Target, an ester cyclase from Actinomycetes: MNDDNTKVFIRIHQAIETRDQAAIEKAIDEVIAPDVIFHAPMPSGMSGVQAMKNVWIVLLRAFPDIRVTIEDIIAEGDKVAYRSRVTGTHLGEYRGAEPTGRRVAYDEMFIVRYADGLAAEIWGVVDVYAQLRQIGLAE

Starting minibinder, 91 residues: GPKKRRTYRVTIVKGEDDDEPRYYAVVEAYDEDGNFLKVSWPELDPDLIDEDEDTEVTLNLSDFEGFEGYDFTVTVTNDNNGTVTFTLDED

This is the structural model for those sequences.
């Protein structure tokens, strides 16, 4: 169980490394439950799957060289928790701002609950303040 | 096979680096319905960039599936954020 659940996250991580949105969306469809509960702000009526796909469209456009490095993975029962470091260069429009060419490096953490081999519920904390400070969009 | 039309947006962006300027051609690919497909960011030789004049660069489409070996030219304005959109037919 625990090894199988970590393989689900590895599948998405491998797709991110291709920087190909179609490959990322395919991986999401393969390993994320269609009715996933994605605990993130999102427009009314958007599914958790669509919200996840949109995140990657935004990130790949803003930070084309984005790299997510998994620092820790802890699996217990039906949950996997992981800590990641994200790096990239602000090379595209992001949150209404033109690219600055500045580099970002920030941390994120996620807990994922699995059911029937699929990610069913996702909680996450992303250090967006560090990201925004680094590119000059926040103080 | 059926043709697929893709749109490419090219932006030249100057990277922030403590020691030397770095320049990237940021190439975004979209399908015929406008859906984002892929991005690449080949680094440009800084000696080819003239910040005071328009700069012409040649980009190799080999970073995009189905276009290996094709080249196209984009002209960069003095602000290094020139955007060009063009459409290619795919087999």
């Amino acid at each position: 169980m625990n090894d199988d659940n970590t393989k689900v996250f590895i599948r998405i991580h491998q797709a991110i490394e291709t920087r190909d949105q179609a490959a990322i969306e395919k991986a999401i469809d393969e390993v994320i439950a269609p009715d996933v509960i994605f605990h993130a702000p999102m427009p009314s009526g958007m599914s958790g799957v669509q919200a996840m796909k949109n995140v990657w469209i935004v990130l790949l456009r803003a930070f084309p060289d984005i790299r997510v490095t998994i620092e820790d993975i802890i699996a217990e029962g039906d949950k996997v928790a992981y800590r990641s470091r994200v790096t990239g260069t602000h090379l595209g429009e992001y949150r209404g701002a033109e690219p600055t060419g500045r580099r970002v490096a920030y941390d994120e953490m996620f807990i994922v609950r699995y059911a029937d081999g699929l990610a069913a519920e996702i909680w996450g904390v992303v250090d967006v303040y560090a990201q925004l400070r680094q590119i000059g969009l926040a103080e | 096979g059926p043709k697929k039309r893709r749109t490419y947006r090219v932006t030249i962006v100057k990277g922030e680096d403590d020691d030397e300027p770095r320049y990237y051609a940021v190439v975004e690919a979209y399908d015929e319905d406008g859906n984002f497909l892929k991005v690449s960011w080949p680094e440009l030789d800084p000696d080819l960039i003239d910040e005071d004049e328009d700069t012409e660069v040649t980009l190799n489409l080999s970073d995009f599936e189905g276009f290996e070996g094709y080249d196209f030219t984009v002209t960069v304005t003095n602000d290094n954020n020139g955007t060009v959109t063009f459409t290619l037919d795919e087999d």

The binder's first three strands and nearby loops lay against a site made of target helix residues Q21, I57, L60 and R61, loop residues R19, P64, D65, L91 and P99, and strand residues G101 and R102. The site mixed hydrophobic patches with arginines and exposed backbone. All structures and binding effects here were computed from a predicted interface, and none was measured.

Each mutant was made from, and compared with, the best design so far, called the working design. Residues belong to the binder unless labelled as the target's.

## Mutant 1: E16L/V26D

E16L/V26D was expected to weaken the complex. Loop residue E16 had formed a backbone hydrogen bond with target G101 and rested against target R102, while V26, on strand 2, touched target L91. The mutant could not be placed reliably, but losing an acid beside arginine and adding one beside leucine were both plausible costs.

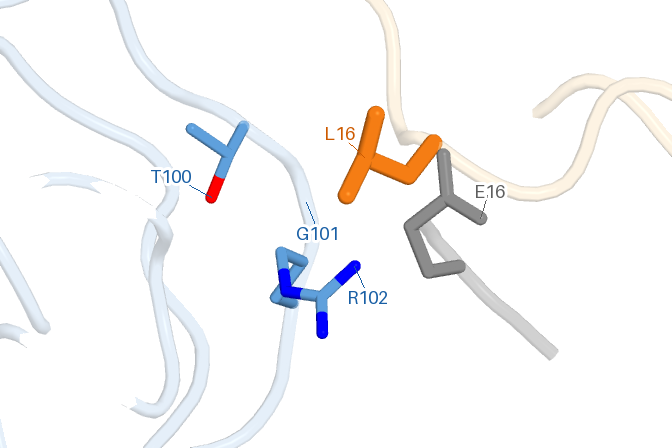
E16L near target T100, G101 and R102, with the old side chain gray, the new one orange and target residues blue. The close-ups each come from a single predicted structure, whose polar contacts are dashed; the text counts only contacts that most of the models share.

## Mutant 2: V26T/F36I/L37Y/W41Y

The V26T/F36I/L37Y/W41Y change was predicted to hurt binding. Loop residue F36 had covered target Q21, I57, L60 and R61. On strand 3, L37 had bonded backbone to backbone with target Q21, and W41 had spanned target R19, P64, D65 and L91. With no dependable pose, no single replacement could be blamed.

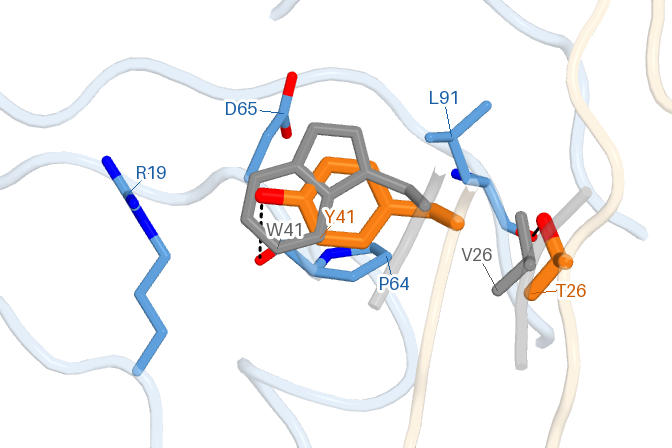
W41Y and V26T with target R19, P64, D65 and L91.

## Mutant 3: K14R/R22F

The predicted effect of K14R/R22F was binding neither stronger nor weaker. K14, on strand 1, had only grazed target T100 and G101, and loop residue R22 had no lasting contact. The new pose was uncertain, but there had been little to lose, and the starting design was kept.

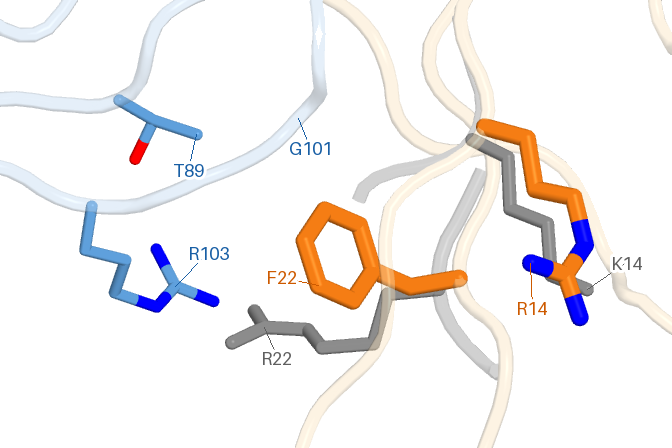
K14R and R22F with target T89, G101 and R103.

## Mutant 4: K14T/E28Q

If the binder took on K14T/E28Q, its engagement was expected to be impaired. E28, on strand 2, had formed a salt bridge with target R61, which neutral glutamine cannot reproduce. That seemed a likelier cause than the change at peripheral K14, although no clear pose emerged.

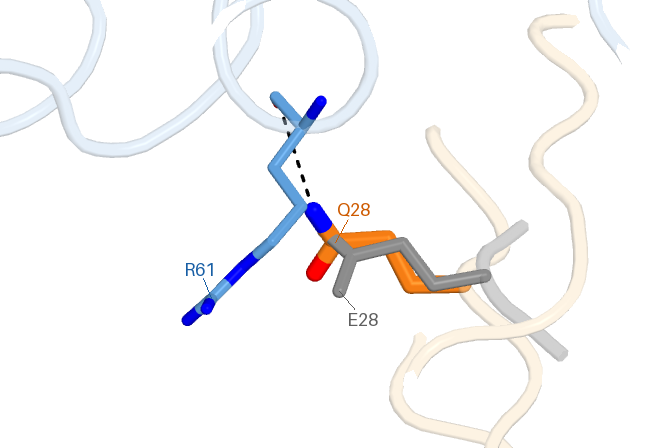
E28Q beside target R61.

## Mutant 5: E28S/Y30V

With E28S/Y30V in place, predicted engagement was worse than the working design's. Y30, also on strand 2, had hydrogen-bonded to target R61. The binding geometry was unresolved, but short serine and nonpolar valine probably deprived that arginine of both polar partners.

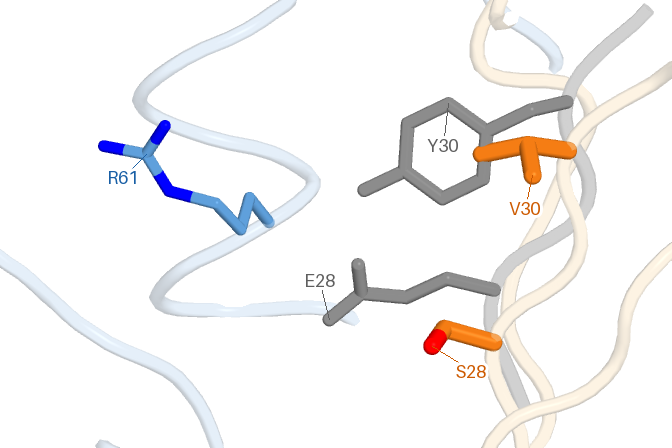
E28S and Y30V beside target R61.

## Mutant 6: R22Q/K38E

R22Q/K38E was expected to loosen the complex. R22 had no regular partner, and K38, on strand 3, only brushed target R19 and D20. These faint contacts did not explain the loss, and the mutant's placement was unclear.

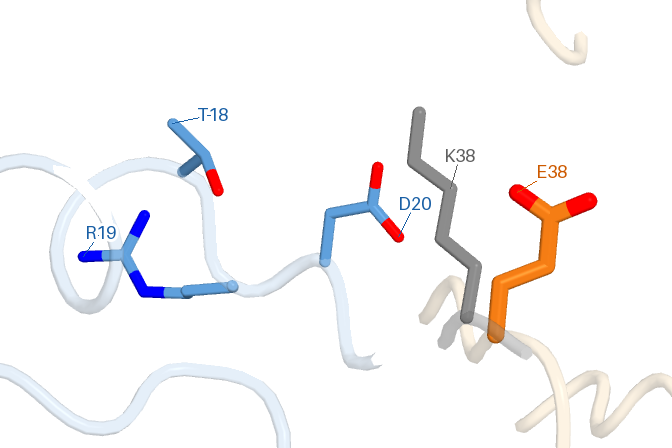
K38E near target T18, R19 and D20.

## Mutant 7: L37H/V39W

The L37H/V39W change hurt predicted binding. L37 had reached target Q21 through its backbone, while V39, on strand 3, nestled against target L60 and P64. Tryptophan may have been too large for that space, though there was no trustworthy pose to check.

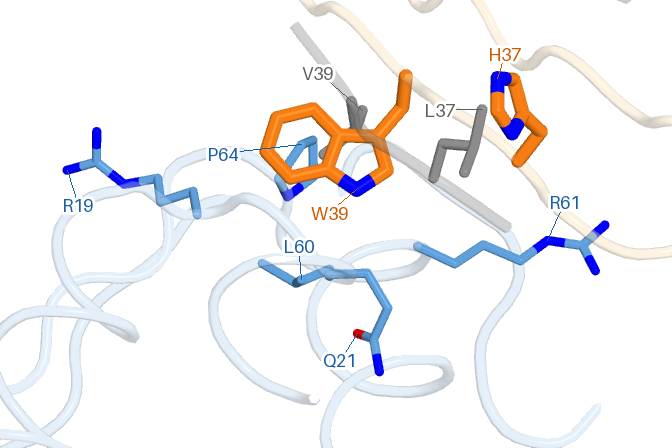
V39W and L37H with target R19, Q21, L60, R61 and P64.

## Mutant 8: G15A/Y24H/Y30N/F36N

G15A/Y24H/Y30N/F36N was predicted to make binding weaker. Loop residue G15 had skimmed target G101, and Y24, on strand 2, had leaned on target L91. Smaller polar residues at 24, 30 and 36 may have reduced coverage of target L91 and the helix around target R61, but their contacts could not be established.

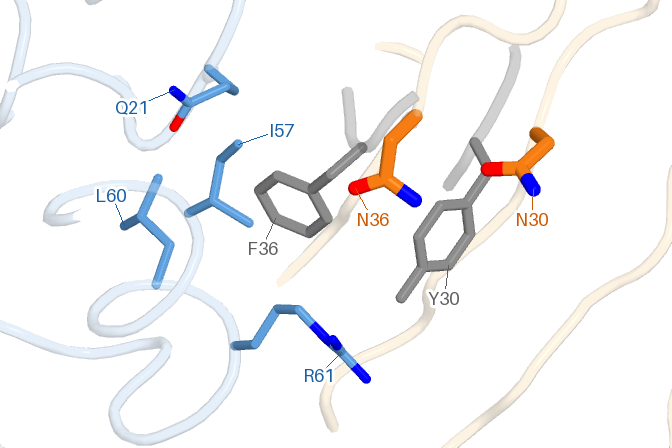
F36N and Y30N with target Q21, I57, L60 and R61, the mutant overlaid on the earlier design's pose.

## Mutant 9: V13I/V39W

On taking V13I/V39W, the binder was expected to engage less well. V13, on strand 1, had sat against target L91 and P99. Both replacements enlarged a valine already touching the target, suggesting crowding, although the pose remained in doubt.

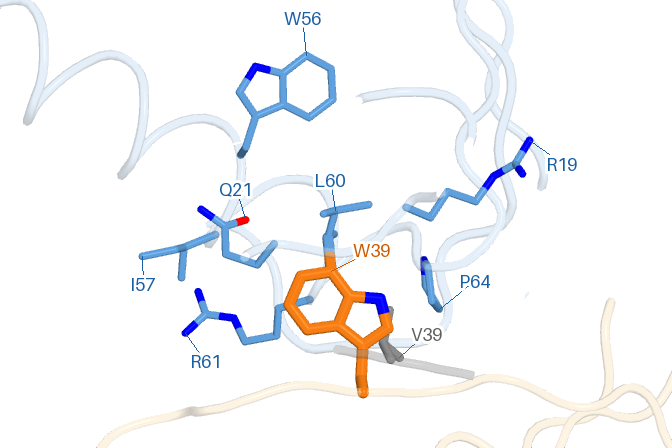
V39W with target R19, Q21, W56, I57, L60, R61 and P64.

## Mutant 10: Y24F/E28L/Y30F/W41F

With Y24F/E28L/Y30F/W41F, modelled engagement fell below the working design's. No firm pose was found. Every replacement removed a polar group, including the E28 carboxylate and Y30 hydroxyl, so added hydrophobicity apparently could not substitute for polar partners to target R61.

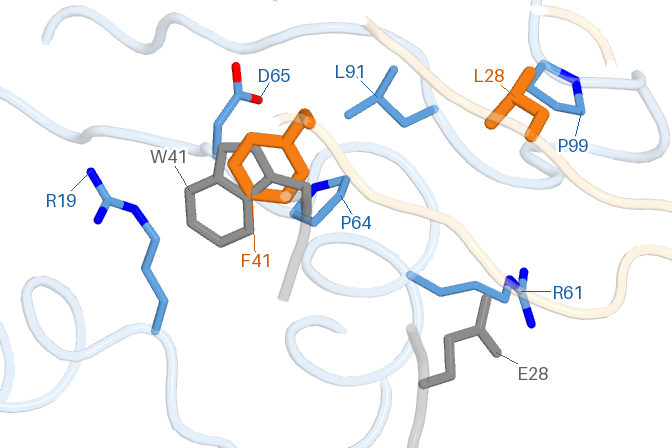
W41F and E28L with target R19, R61, P64, D65, L91 and P99.

## Mutant 11: V26T/G66N

V26T/G66N was expected to strengthen the complex. Threonine, shaped much like valine, kept the contact with target L91 and added a hydrogen bond to its backbone. Loop position 66 stayed out of contact, making T26 the likelier contributor. R9 also gained a salt bridge with target E93, and V39 a backbone hydrogen bond with target R19. This became the working design.

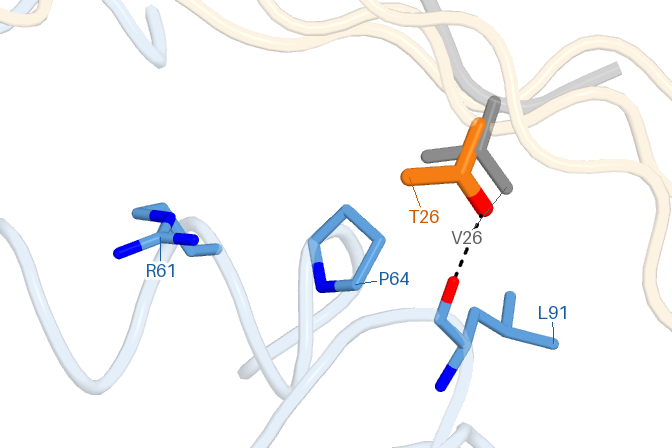
V26T with target R61, P64 and L91.

## Mutant 12: F36I/L37Y

The F36I/L37Y change was predicted to hurt binding badly. It altered both F36, spread over the target helix, and its neighbour L37, bonded to target Q21. Without a credible pose, the large drop went unexplained.

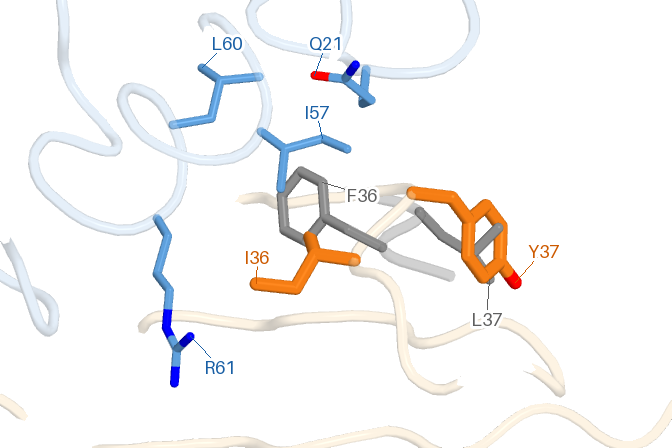
F36I and L37Y with target Q21, I57, L60 and R61.

## Mutant 13: K4R/L37Y/W41Y/D89E

K4R/L37Y/W41Y/D89E was predicted to make binding stronger. Y37 kept the backbone bond to target Q21, and the smaller Y41 retained target P64 and D65 while giving up target R19 and L91. Positions 4 and 89, on strands 1 and 6, stayed clear of the target.

D17 gained a hydrogen bond to the backbone of target R103, while E16 lost a salt bridge with target R102. The contacts did not clearly account for the gain. All four replacements were carried forward.

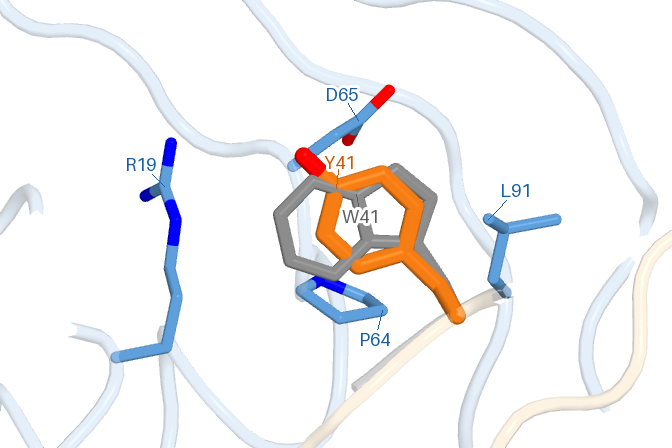
W41Y with target R19, P64, D65 and L91.

## Mutant 14: E16Q/Y37D

If the binder took on E16Q/Y37D, engagement was expected to suffer. Q16 preserved the contacts with target G101 and R102, but D37 lost the backbone bond to target Q21, and the pose shifted. Y41 gained contacts with target R61 and L91, while D17, T26 and F36 each lost one. Aspartate is a poor strand former and may have unsettled strand 3.

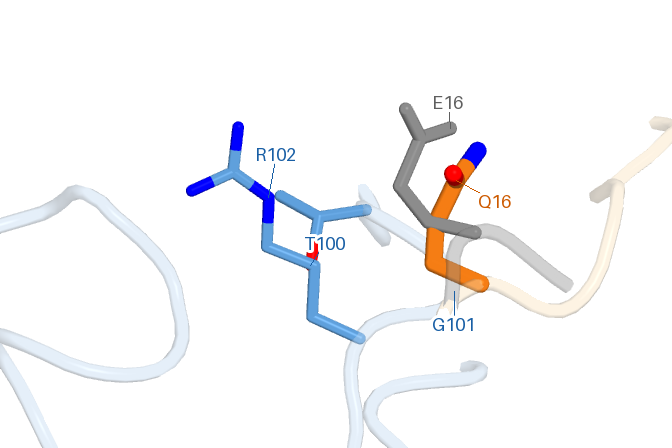
E16Q with target T100, G101 and R102.

## Mutant 15: F36I/P42K

With F36I/P42K in place, predicted engagement was far better than the working design's. I36 touched only target I57 and R61, and position 42, on strand 3, made no lasting contact before or after. E28 and V39 now pressed against target R61, although the hydrogen bonds from T26, Y37 and V39 to the target backbone disappeared.

Removing proline may have relaxed the strand, letting the binder settle around target R61. Neither replacement could be credited alone, and since I36 with Y37 had fared poorly in mutants 2 and 12, context evidently mattered. This became the working design.

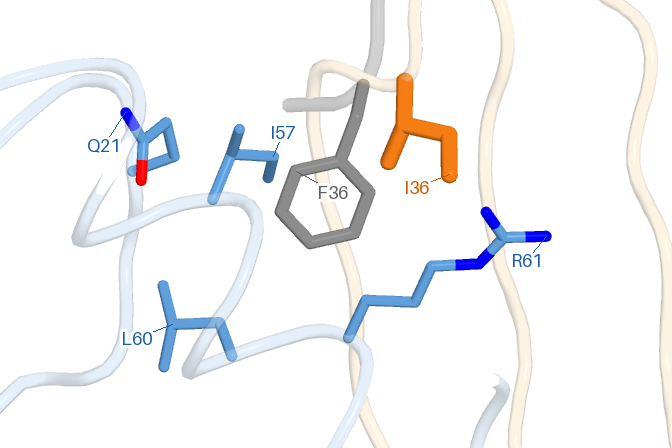
F36I with target Q21, I57, L60 and R61.

## Mutant 16: Y24W/K38V

Y24W/K38V was expected to weaken the complex greatly. W24 still touched target L91, which Y41 now also reached, and V38 lost lysine's slight contact with target I57. The E16 bond to target G101, the Y30 bond to target R61 and the I36 contact with target I57 all vanished. The larger ring may have displaced the binder, though K38V could have contributed.

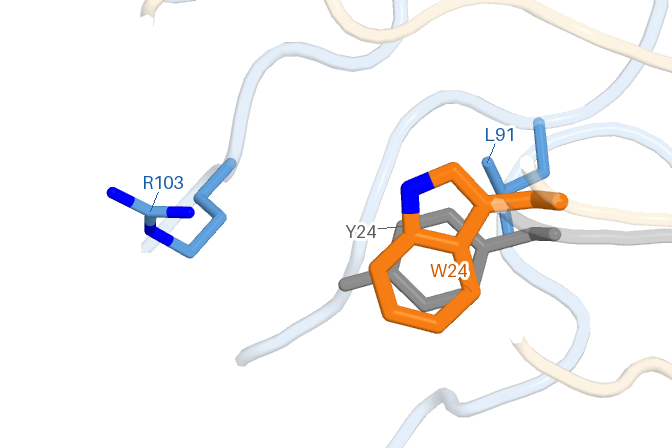
Y24W with target L91 and R103.

## Mutant 17: I36K/V39W

The I36K/V39W change sharply reduced predicted binding. I36 had lain against target I57 and R61, and V39 against target L60 and R61. No convincing pose resulted, but lysine probably brought an unwelcome positive charge near the arginine, and tryptophan may again have been too bulky.

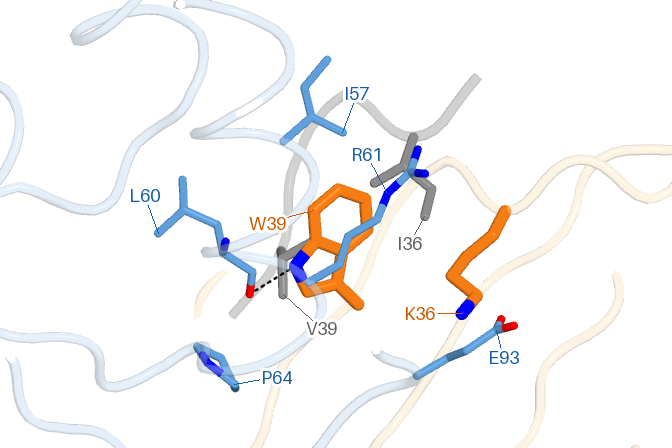
V39W and I36K with target I57, L60, R61, P64 and E93.

## Mutant 18: E28D/I36D

The computed effect of E28D/I36D was that binding became much weaker. The shorter D28 scarcely reached target R61 and formed no salt bridge, while D36 left the interface. Y30 and V39 also lost their hold on target R61. Y37 moved onto target Q21, I57 and R61, and R22 moved away from the like charge of target R103, without making up the loss. Negative charge apparently needed sufficient reach as well.

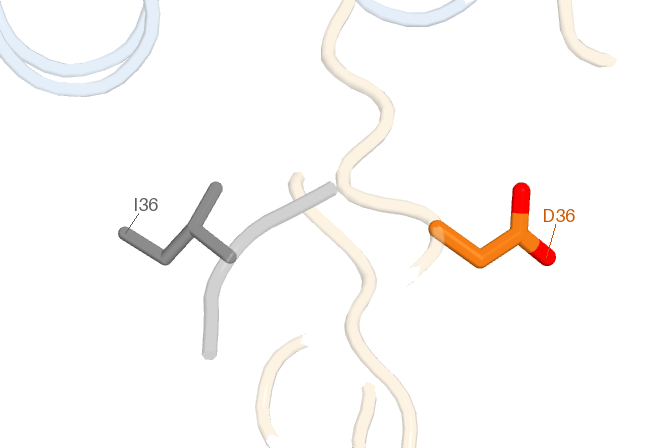
I36D, with the old binder overlaid on the new pose and no target residue near enough to draw.

## What the target wants

The best design was mutant 15, carrying K4R/V26T/F36I/L37Y/W41Y/P42K/G66N/D89E. Its interface was modelled with confidence, and its predicted binding was far better than at the start.

Final sequence: GPKRRRTYRVTIVKGEDDDEPRYYATVEAYDEDGNIYKVSYKELDPDLIDEDEDTEVTLNLSDFENFEGYDFTVTVTNDNNGTVTFTLEED

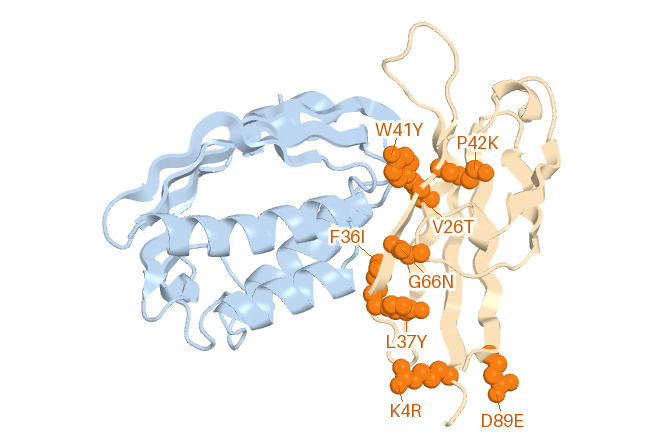
The final complex, target pale blue and binder pale orange, with side chains that differ from the start as orange spheres.

Because replacements always came in groups, individual preferences remained inferences. The predictions favored surrounding target R61 with glutamate at 28 for a salt bridge, tyrosine at 30 for a hydrogen bond, and compact hydrophobic residues at 36 and 39 that also covered target I57 and L60. They favored V13, Y24 and T26 against target L91, and tyrosine at 41 against target P64 and D65. At the edge, E16 held the backbone of target G101, and D18 formed a salt bridge with target R103.

The predictions went against mutants that shortened or neutralized E28, removed the Y30 hydroxyl, put tryptophan at 24 or 39, placed polar or charged residues at 36, or put aspartate at 26 or 37. Overall, they favored moderately sized side chains on the hydrophobic patches and polar partners long enough to reach target R61.